Q: The target is a ferrous iron transporter FeoA-like domain-containing protein from Bacteroidota.

Target sequence: MSVADAKTIRLSELPTGTRAVIKEHEQTDFKLTLMEMGCIPGEPVWIEMIAPMGDPMAIQIAGYYLSIRKQDAESIWVEVTPNYPNP

Starting nanobody, numbered sequentially along the chain: QVKLEESGGGSVQTGGSLRLTCAASGRTSSTYIMGWFRQAPGKEREFVSGINVSLGLTGYADSVKGRFTISRDNAKNTVDLQMNSLKPEDTAIYYCAASLSPKFRPRPEAFDYWGQGTQVTVSS

Folding the sequences together gives this model.
């Protein structure tokens, strides 16, 4: 099944400012902690800023800014969401 | 069973810096999140910054991101808040807090232990 505007990419590849939703995590030693900090399936996410060396990244998640490393973002799959129409 | 003691508060001019320290003692092995909240007169206590003790992941309120840095020393059971580029709006009592839940929520009711608070005053 294909949704023309739905794209699943790694969080590390999400362009700054593009809205997405957490889809799933790769199995890592830090998966549980990332989920505990708010990165759970269905949660909206976007990248606010990326440091010049690509690490760390500041993401907006669960109502606050979380600082994560590039390897954290590489382990998280997100679904890019179309622009939300104003109701 | 966890005791938190803040230190490092004081008065500074706008643009100045302060470093707060929170020392944790007692049964600290069950503490998963440590953080800082603040309360200005007439306002609700608000989240400032938090740190996960397992991986050291850090989080910040929008109002302080880029100016404040939280860090942790595992050997000393201390958490520091380095506050740079201080503004009069940062004037508040700052509280250290600790959570027994590994799930982080940036709200006061999600935290189980609290320090007594330390005053930070930023003058123009």
């Amino acid at each position: 099944m294909s949704v023309a505007d739905a794209k699943t990419i790694r969080l590390s590849e999400l362009p700054t400012g593009t809205r997405a939703v957490i889809k799933e995590h790769e199995q890592t030693d830090f998966k549980l902690t990332l989920m505990e900090m708010g990165c759970i399936p269905g949660e909206p996410v976007w990248i606010e800023m990326i440091a010049p060396m690509g690490d760390p990244m500041a993401i907006q998640i669960a109502g606050y800014y979380l600082s994560i490393r590039k390897q954290d973002a590489e382990s998280i799959w997100v679904e890019v969401t179309p622009n939300y129409p104003n109701p | 069973q966890v005791k938190l003691e803040e230190s490092g508060g004081g008065s500074v001019q706008t643009g100045g810096s302060l470093r707060l320290t929170c020392a944790a003692s007692g049964r600290t092995s069950s503490t998963y999140i440590m953080g800082w909240f603040r309360q200005a007169p007439g306002k609700e206590r608000e989240f400032v910054s938090g740190i996960n003790v397992s991986l050291g992941l850090t989080g910040y309120a929008d109002s302080v991101k880029g100016r404040f840095t939280i860090s942790r020393d595992n050997a000393k059971n201390t958490v520091d808040l380095q506050m740079n580029s201080l503004k009069p709006e940062d004037t508040a009592i700052y509280y250290c807090a600790a959570s027994l839940s590994p799930k982080f929520r940036p709200r006061p009711e999600a935290f189980d232990y609290w320090g007594q608070g330390t005053q930070v005053t930023v003058s123009s």

A: All structures and changes in binding described here are computed predictions, not measurements.

Q: What does Pro102Glu do in the binder's CDR3?

A: It is predicted to destabilize the complex severely. Pro102 rests against Glu36 on a target helix, and the mutant has no reliable binding pose. Placing one carboxylate beside another probably causes repulsion, and the loop may also miss proline's rigidity. The starting design remains the incumbent.

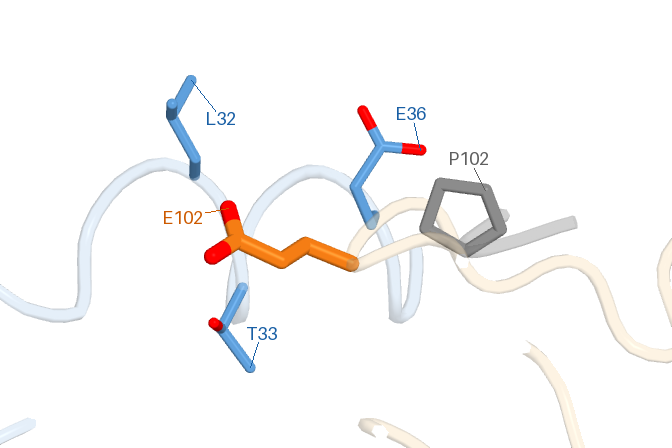
Pro102Glu is shown near target Leu32, Thr33 and Glu36, with the old side chain gray, the new one orange and target residues blue. Dashes in these pictures mark polar contacts in a single prediction; a bond that most other predictions lack is treated as absent in the text.

Q: How about Phe104Tyr + Pro106Tyr, further along that loop?

A: The design underperforms badly in silico and is dropped. Phe104 forms a backbone hydrogen bond with target Glu36 and lies against target Met37 and Tyr64, while Pro106 also meets Tyr64. The mutant cannot be placed with confidence. An added hydroxyl at 104 or a bulky ring at 106 could disturb this largely nonpolar patch, but their effects cannot be separated.

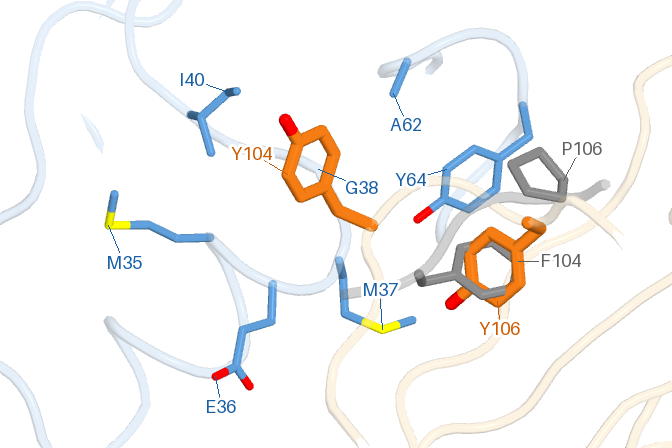
Phe104Tyr + Pro106Tyr is shown with target residues including Glu36, Met37 and Tyr64.

Q: And Pro102Phe + Lys103Ile?

A: This pair is predicted to be very harmful, so the incumbent stays. Both original residues sit by target Glu36, Lys103 only grazing it, and no dependable pose emerges after the change. Trading a proline and a positive charge for greasy side chains plausibly suits an acidic neighbor poorly.

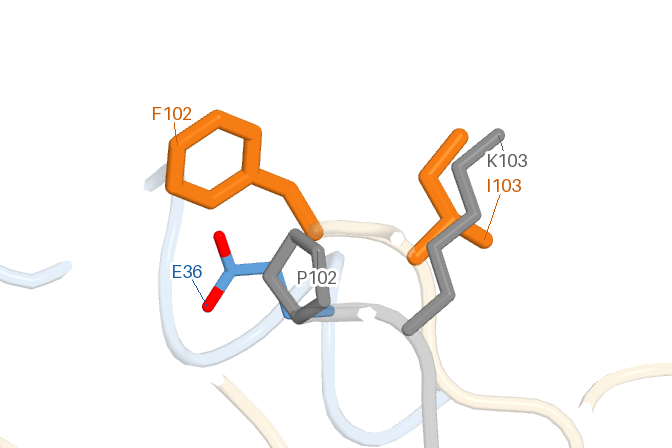
Pro102Phe + Lys103Ile is shown beside target Glu36.

Q: What happens with Phe104Leu alone?

A: It underperforms the incumbent by a wide margin in silico. Leucine is still hydrophobic, yet the arrangement in which Phe104 meets target Met37 and Tyr64 gives way to an uncertain pose. The inference is that this site needs the broad, flat ring, which pairs well with both methionine sulfur and another aromatic.

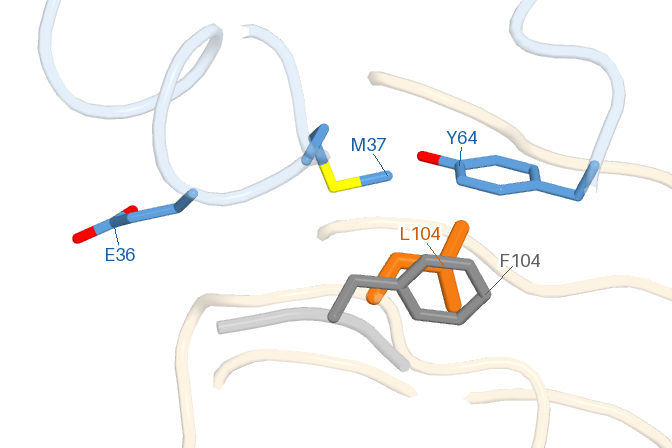
Phe104Leu, laid onto the earlier design's pose, is shown with target Glu36, Met37 and Tyr64.

Q: How does Phe104Ile compare with the incumbent?

A: It too is predicted to destabilize the complex greatly, and no convincing pose remains. Isoleucine lacks the ring and branches close to the backbone, where Phe104 hydrogen-bonds to target Glu36. With both aliphatic replacements faring poorly, shape seems to matter beyond hydrophobicity. Phe104 stays.

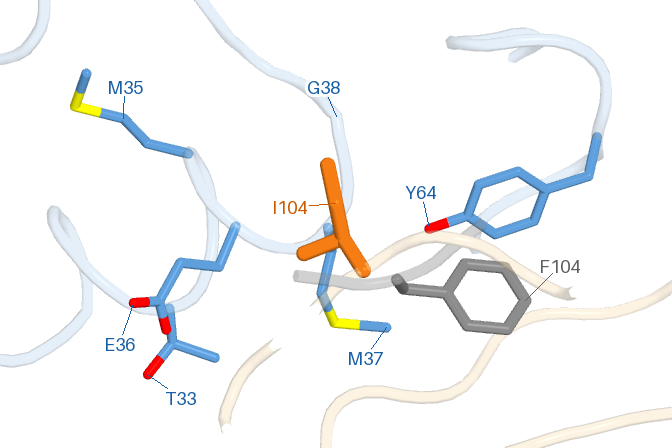
Phe104Ile is shown with target residues including Glu36, Met37 and Tyr64.

Q: What about Asn52Tyr + Pro102His, spanning CDR2 and CDR3?

A: The predicted effect is strongly harmful, and neither mutation is kept. In the incumbent, Asn52 touches target Met37 and Pro102 touches target Glu36, whereas the mutant's placement is unresolved. The larger rings may crowd this helix, though either could be responsible.

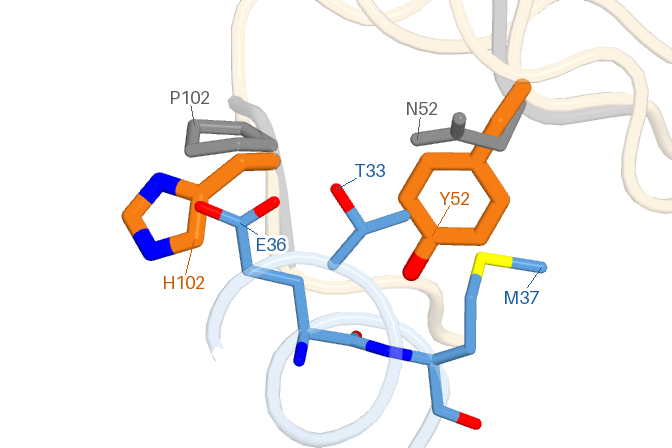
Asn52Tyr + Pro102His, laid onto the earlier design's pose, is shown with target Thr33, Glu36 and Met37.

Q: And Asn52Lys + Pro102Lys at the same positions?

A: This design outperforms the start in silico and becomes the incumbent. Lys52 keeps the contact with target Met37, adds Thr33 and forms a salt bridge with Glu36. Lysine seems well suited here, since its hydrocarbon stem can lie along the helix while its charged tip reaches the acid. Lys102 only brushes Glu36. Nearby, binder Leu57 gains contact with target Met37, and binder Leu55 loses target Phe30. The salt bridge is an attractive explanation, but the gain belongs to the pair.

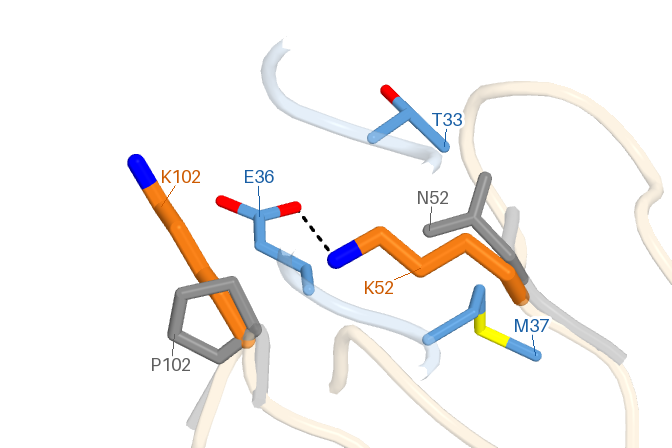
Asn52Lys + Pro102Lys is shown with target Thr33, Glu36 and Met37.

Q: From that incumbent, what does Lys52Leu + Gly59Trp do?

A: A large destabilization of the complex is predicted, and the design is set aside. Leucine cannot reproduce the salt bridge from Lys52 to target Glu36. Gly59, in CDR2, skims the target strand at Tyr64, Tyr65 and Leu66, where there may be little room for tryptophan. Either change could account for the absence of a trustworthy pose.

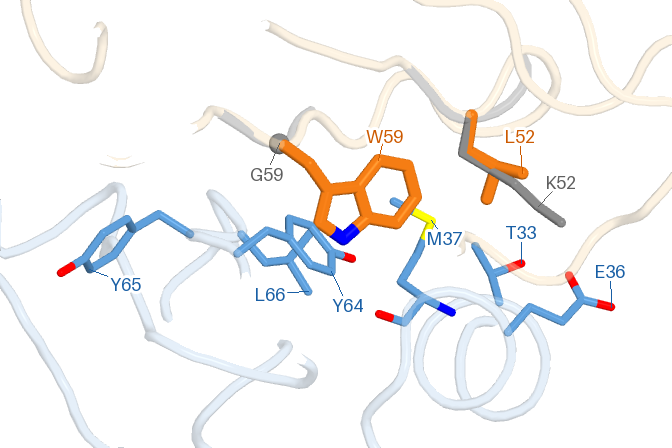
Lys52Leu + Gly59Trp, laid onto the earlier design's pose, is shown with target Thr33, Glu36, Met37, Tyr64, Tyr65 and Leu66.

Q: What is the effect of Lys103Ala in CDR3?

A: It is predicted to be harmful, though less drastically than the earlier losses. Lysine and alanine both make only glancing contact with target Glu36, so the contacts do not explain the drop. Longer-range attraction to that acid is one possibility. Lys103 is retained.

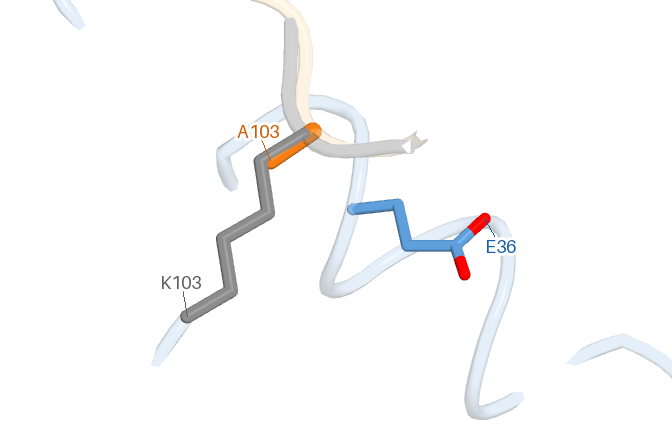
Lys103Ala is shown beside target Glu36.

Q: How does Lys52Leu + Lys103Arg fare?

A: In silico it underperforms heavily, leaving the incumbent in place. Arginine preserves the positive charge at 103, on the fringe of target Glu36, but leucine removes the charge that pairs directly with that residue. No well-defined pose is found. Suspicion falls on position 52, although the arginine may contribute.

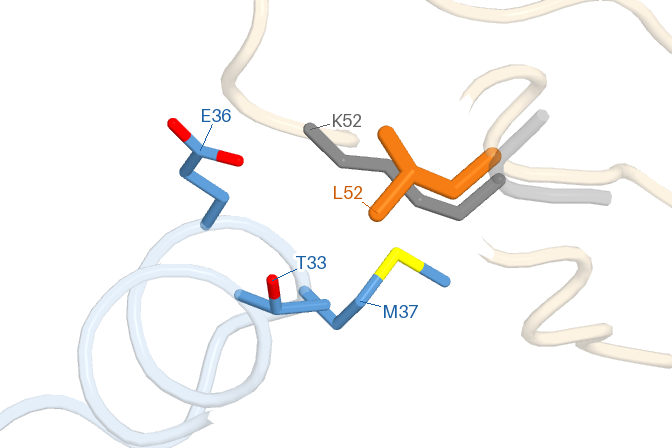
The Lys52Leu mutation is shown with target Thr33, Glu36 and Met37.

Q: What about Val53Leu + Thr58Gln in CDR2?

A: Together they are predicted to stabilize the complex, and both pass into the new incumbent. Position 53 has no persistent target contact with either side chain. Gln58 makes the same backbone hydrogen bond to target Ser67 as Thr58, a strand-like pairing that needs no particular side chain. The contacts leave the gain unexplained, and neither mutation can be credited alone.

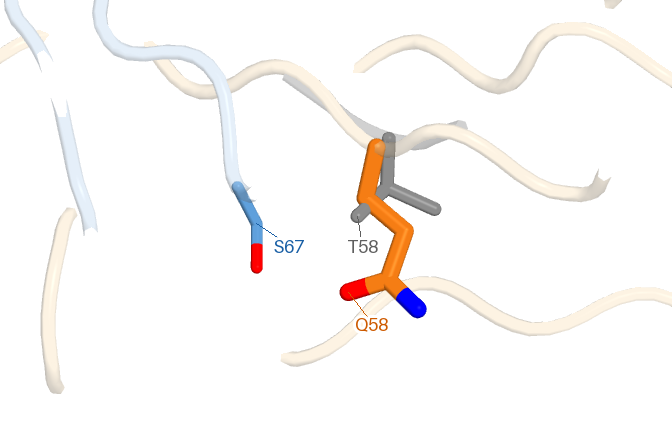
The Thr58Gln mutation is shown with target Ser67.

Q: And Lys52Ile + Ser54Tyr, also in CDR2?

A: The design is predicted to be highly harmful and is not carried forward. Isoleucine gives up the charge pairing with target Glu36, while tyrosine adds bulk where Ser54 lightly touches target Thr33. The pose becomes uncertain, perhaps through lost attraction, crowding or both.

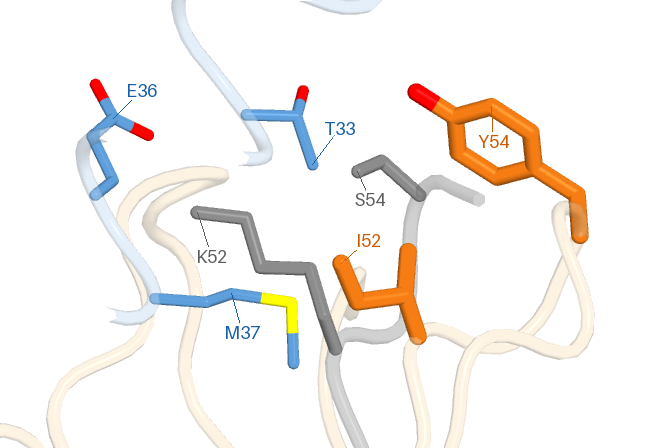
Lys52Ile + Ser54Tyr is shown with target Thr33, Glu36 and Met37.

Q: What does Lys52Ser do by itself?

A: It sharply underperforms the incumbent in silico, with no credible pose. Serine is polar, but it is uncharged and much shorter than the lysine that spans target Thr33, Met37 and Glu36. This single mutation indicates that the incumbent depends on Lys52, probably for both reach and charge, which also fits the leucine and isoleucine designs. Lys52 stays.

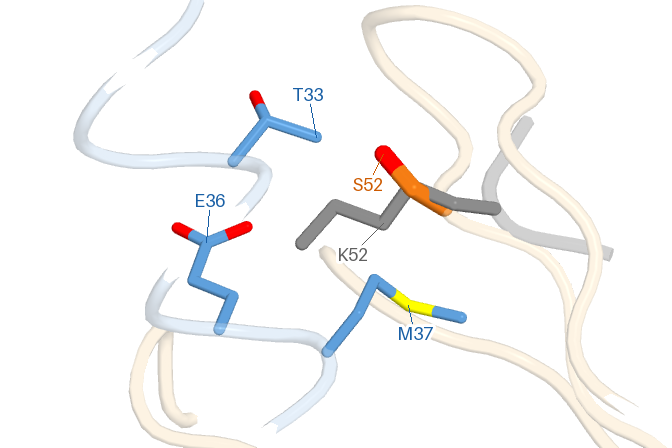
Lys52Ser is shown with target Thr33, Glu36 and Met37.

Q: How about Leu57Tyr in CDR2?

A: This mutation is predicted to be helpful and joins the incumbent. Leu57 lies against target Thr33 and Met37. Tyrosine keeps those contacts, extends to target Leu34, Ile68 and Asp72, and hydrogen-bonds to Asp72. Its ring appears to fill a nonpolar space between helix and strand, while its hydroxyl can satisfy the acid at the edge. Because nothing else is mutated, the gain can be assigned to Tyr57.

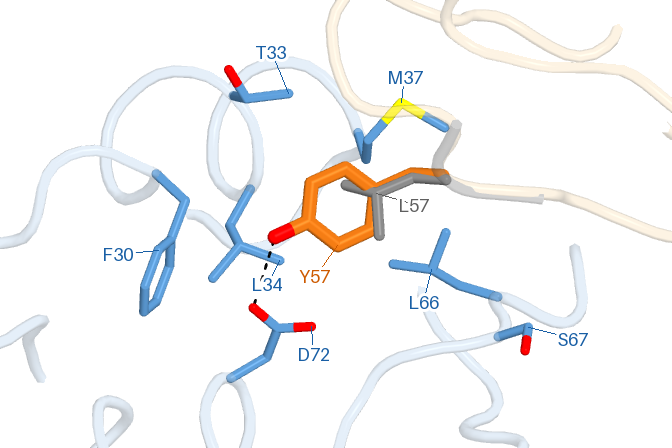
Leu57Tyr is shown with target residues including Thr33, Leu34, Met37 and Asp72.

Q: What follows from Tyr57Trp + Gly59Pro?

A: The pair is predicted to destabilize the complex substantially, so Tyr57 and Gly59 remain. The mutant has no reliable placement. Tryptophan is larger and lacks the hydroxyl suited to target Asp72. Proline restricts the backbone between binder Gln58 and framework Tyr60, whose main chains hydrogen-bond to target Ser67 and Tyr65, respectively. Either disruption is plausible.

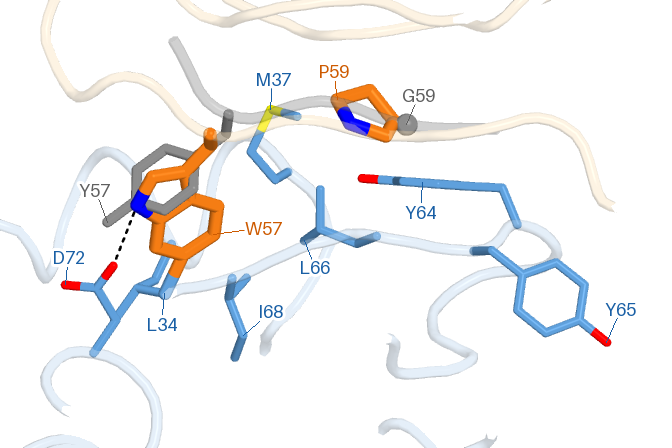
Tyr57Trp + Gly59Pro is shown with target residues including Leu34, Met37, Tyr65 and Asp72.

Q: What does Leu55Asn do in CDR2?

A: It underperforms markedly in silico and is discarded. In the current incumbent, Leu55 nestles against target Phe30 and Thr33. Asparagine makes a hydrogen bond to Thr33 but gives up that packing. A polar bond that competes with water is probably poor compensation for covering an aromatic surface.

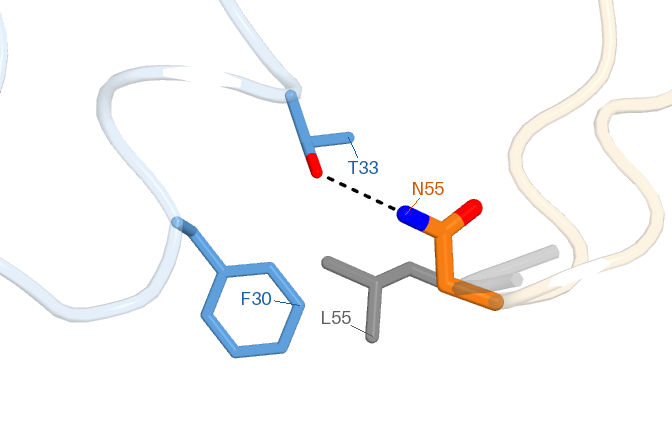
Leu55Asn is shown with target Phe30 and Thr33.

Q: And Leu55Met?

A: It is predicted to be harmless, performing about the same as the incumbent. Methionine meets target Phe30 and Thr33 just as leucine does. Together with the asparagine result, this suggests that the site needs nonpolar bulk but tolerates some variation in shape. With no clear gain, Leu55 stays.

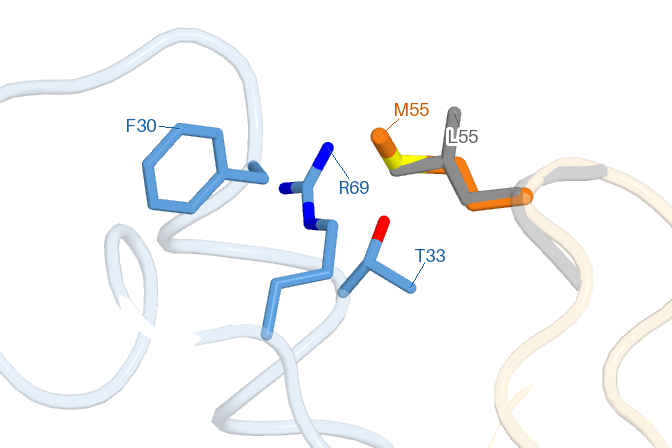
Leu55Met is shown with target Phe30, Thr33 and Arg69.

Q: Which design is best overall?

A: The one carrying Asn52Lys + Val53Leu + Leu57Tyr + Thr58Gln + Pro102Lys. It far outperforms the start in silico, and its interface is predicted with confidence.

Final sequence: QVKLEESGGGSVQTGGSLRLTCAASGRTSSTYIMGWFRQAPGKEREFVSGIKLSLGYQGYADSVKGRFTISRDNAKNTVDLQMNSLKPEDTAIYYCAASLSKKFRPRPEAFDYWGQGTQVTVSS

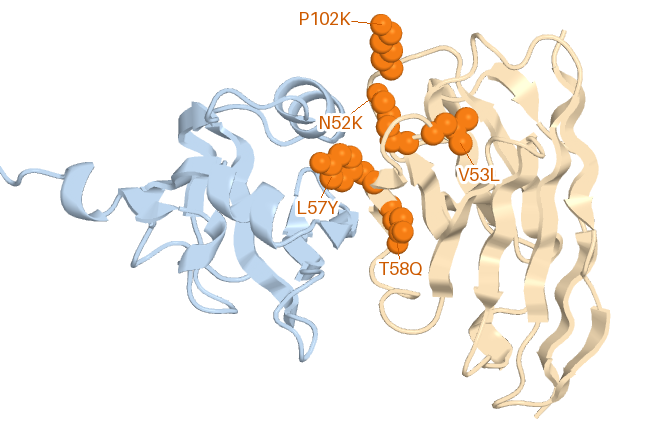
The final complex is shown with the target pale blue, the binder pale orange and side chains that differ from the start as orange spheres.

Q: What does this target want from a binder?

A: Along the target helix, the predictions favor a long, positive side chain at binder position 52 to pair with Glu36, and leucine or methionine at 55 to cover Phe30 and Thr33. They favor tyrosine at 57, reaching from that helix to target Ile68 and Asp72. In CDR3, they favor Phe104 against target Met37 and Tyr64, and lysine over alanine at 103. Pro106 also meets target Tyr64, though it is never changed alone.

Along the target strand, the modelled interface rests on backbone hydrogen bonds from binder positions 58 and 60. Framework Asp62 hydrogen-bonds to target Tyr65, and framework Lys65 forms a salt bridge with target Glu48, although these framework residues are untested.

The predictions argue against an acid at binder position 102, leucine or isoleucine at 104, asparagine at 55, and exchanging Lys52 for a shorter, uncharged residue. Tryptophan and proline at 59 also look risky, but that evidence comes only from paired mutations.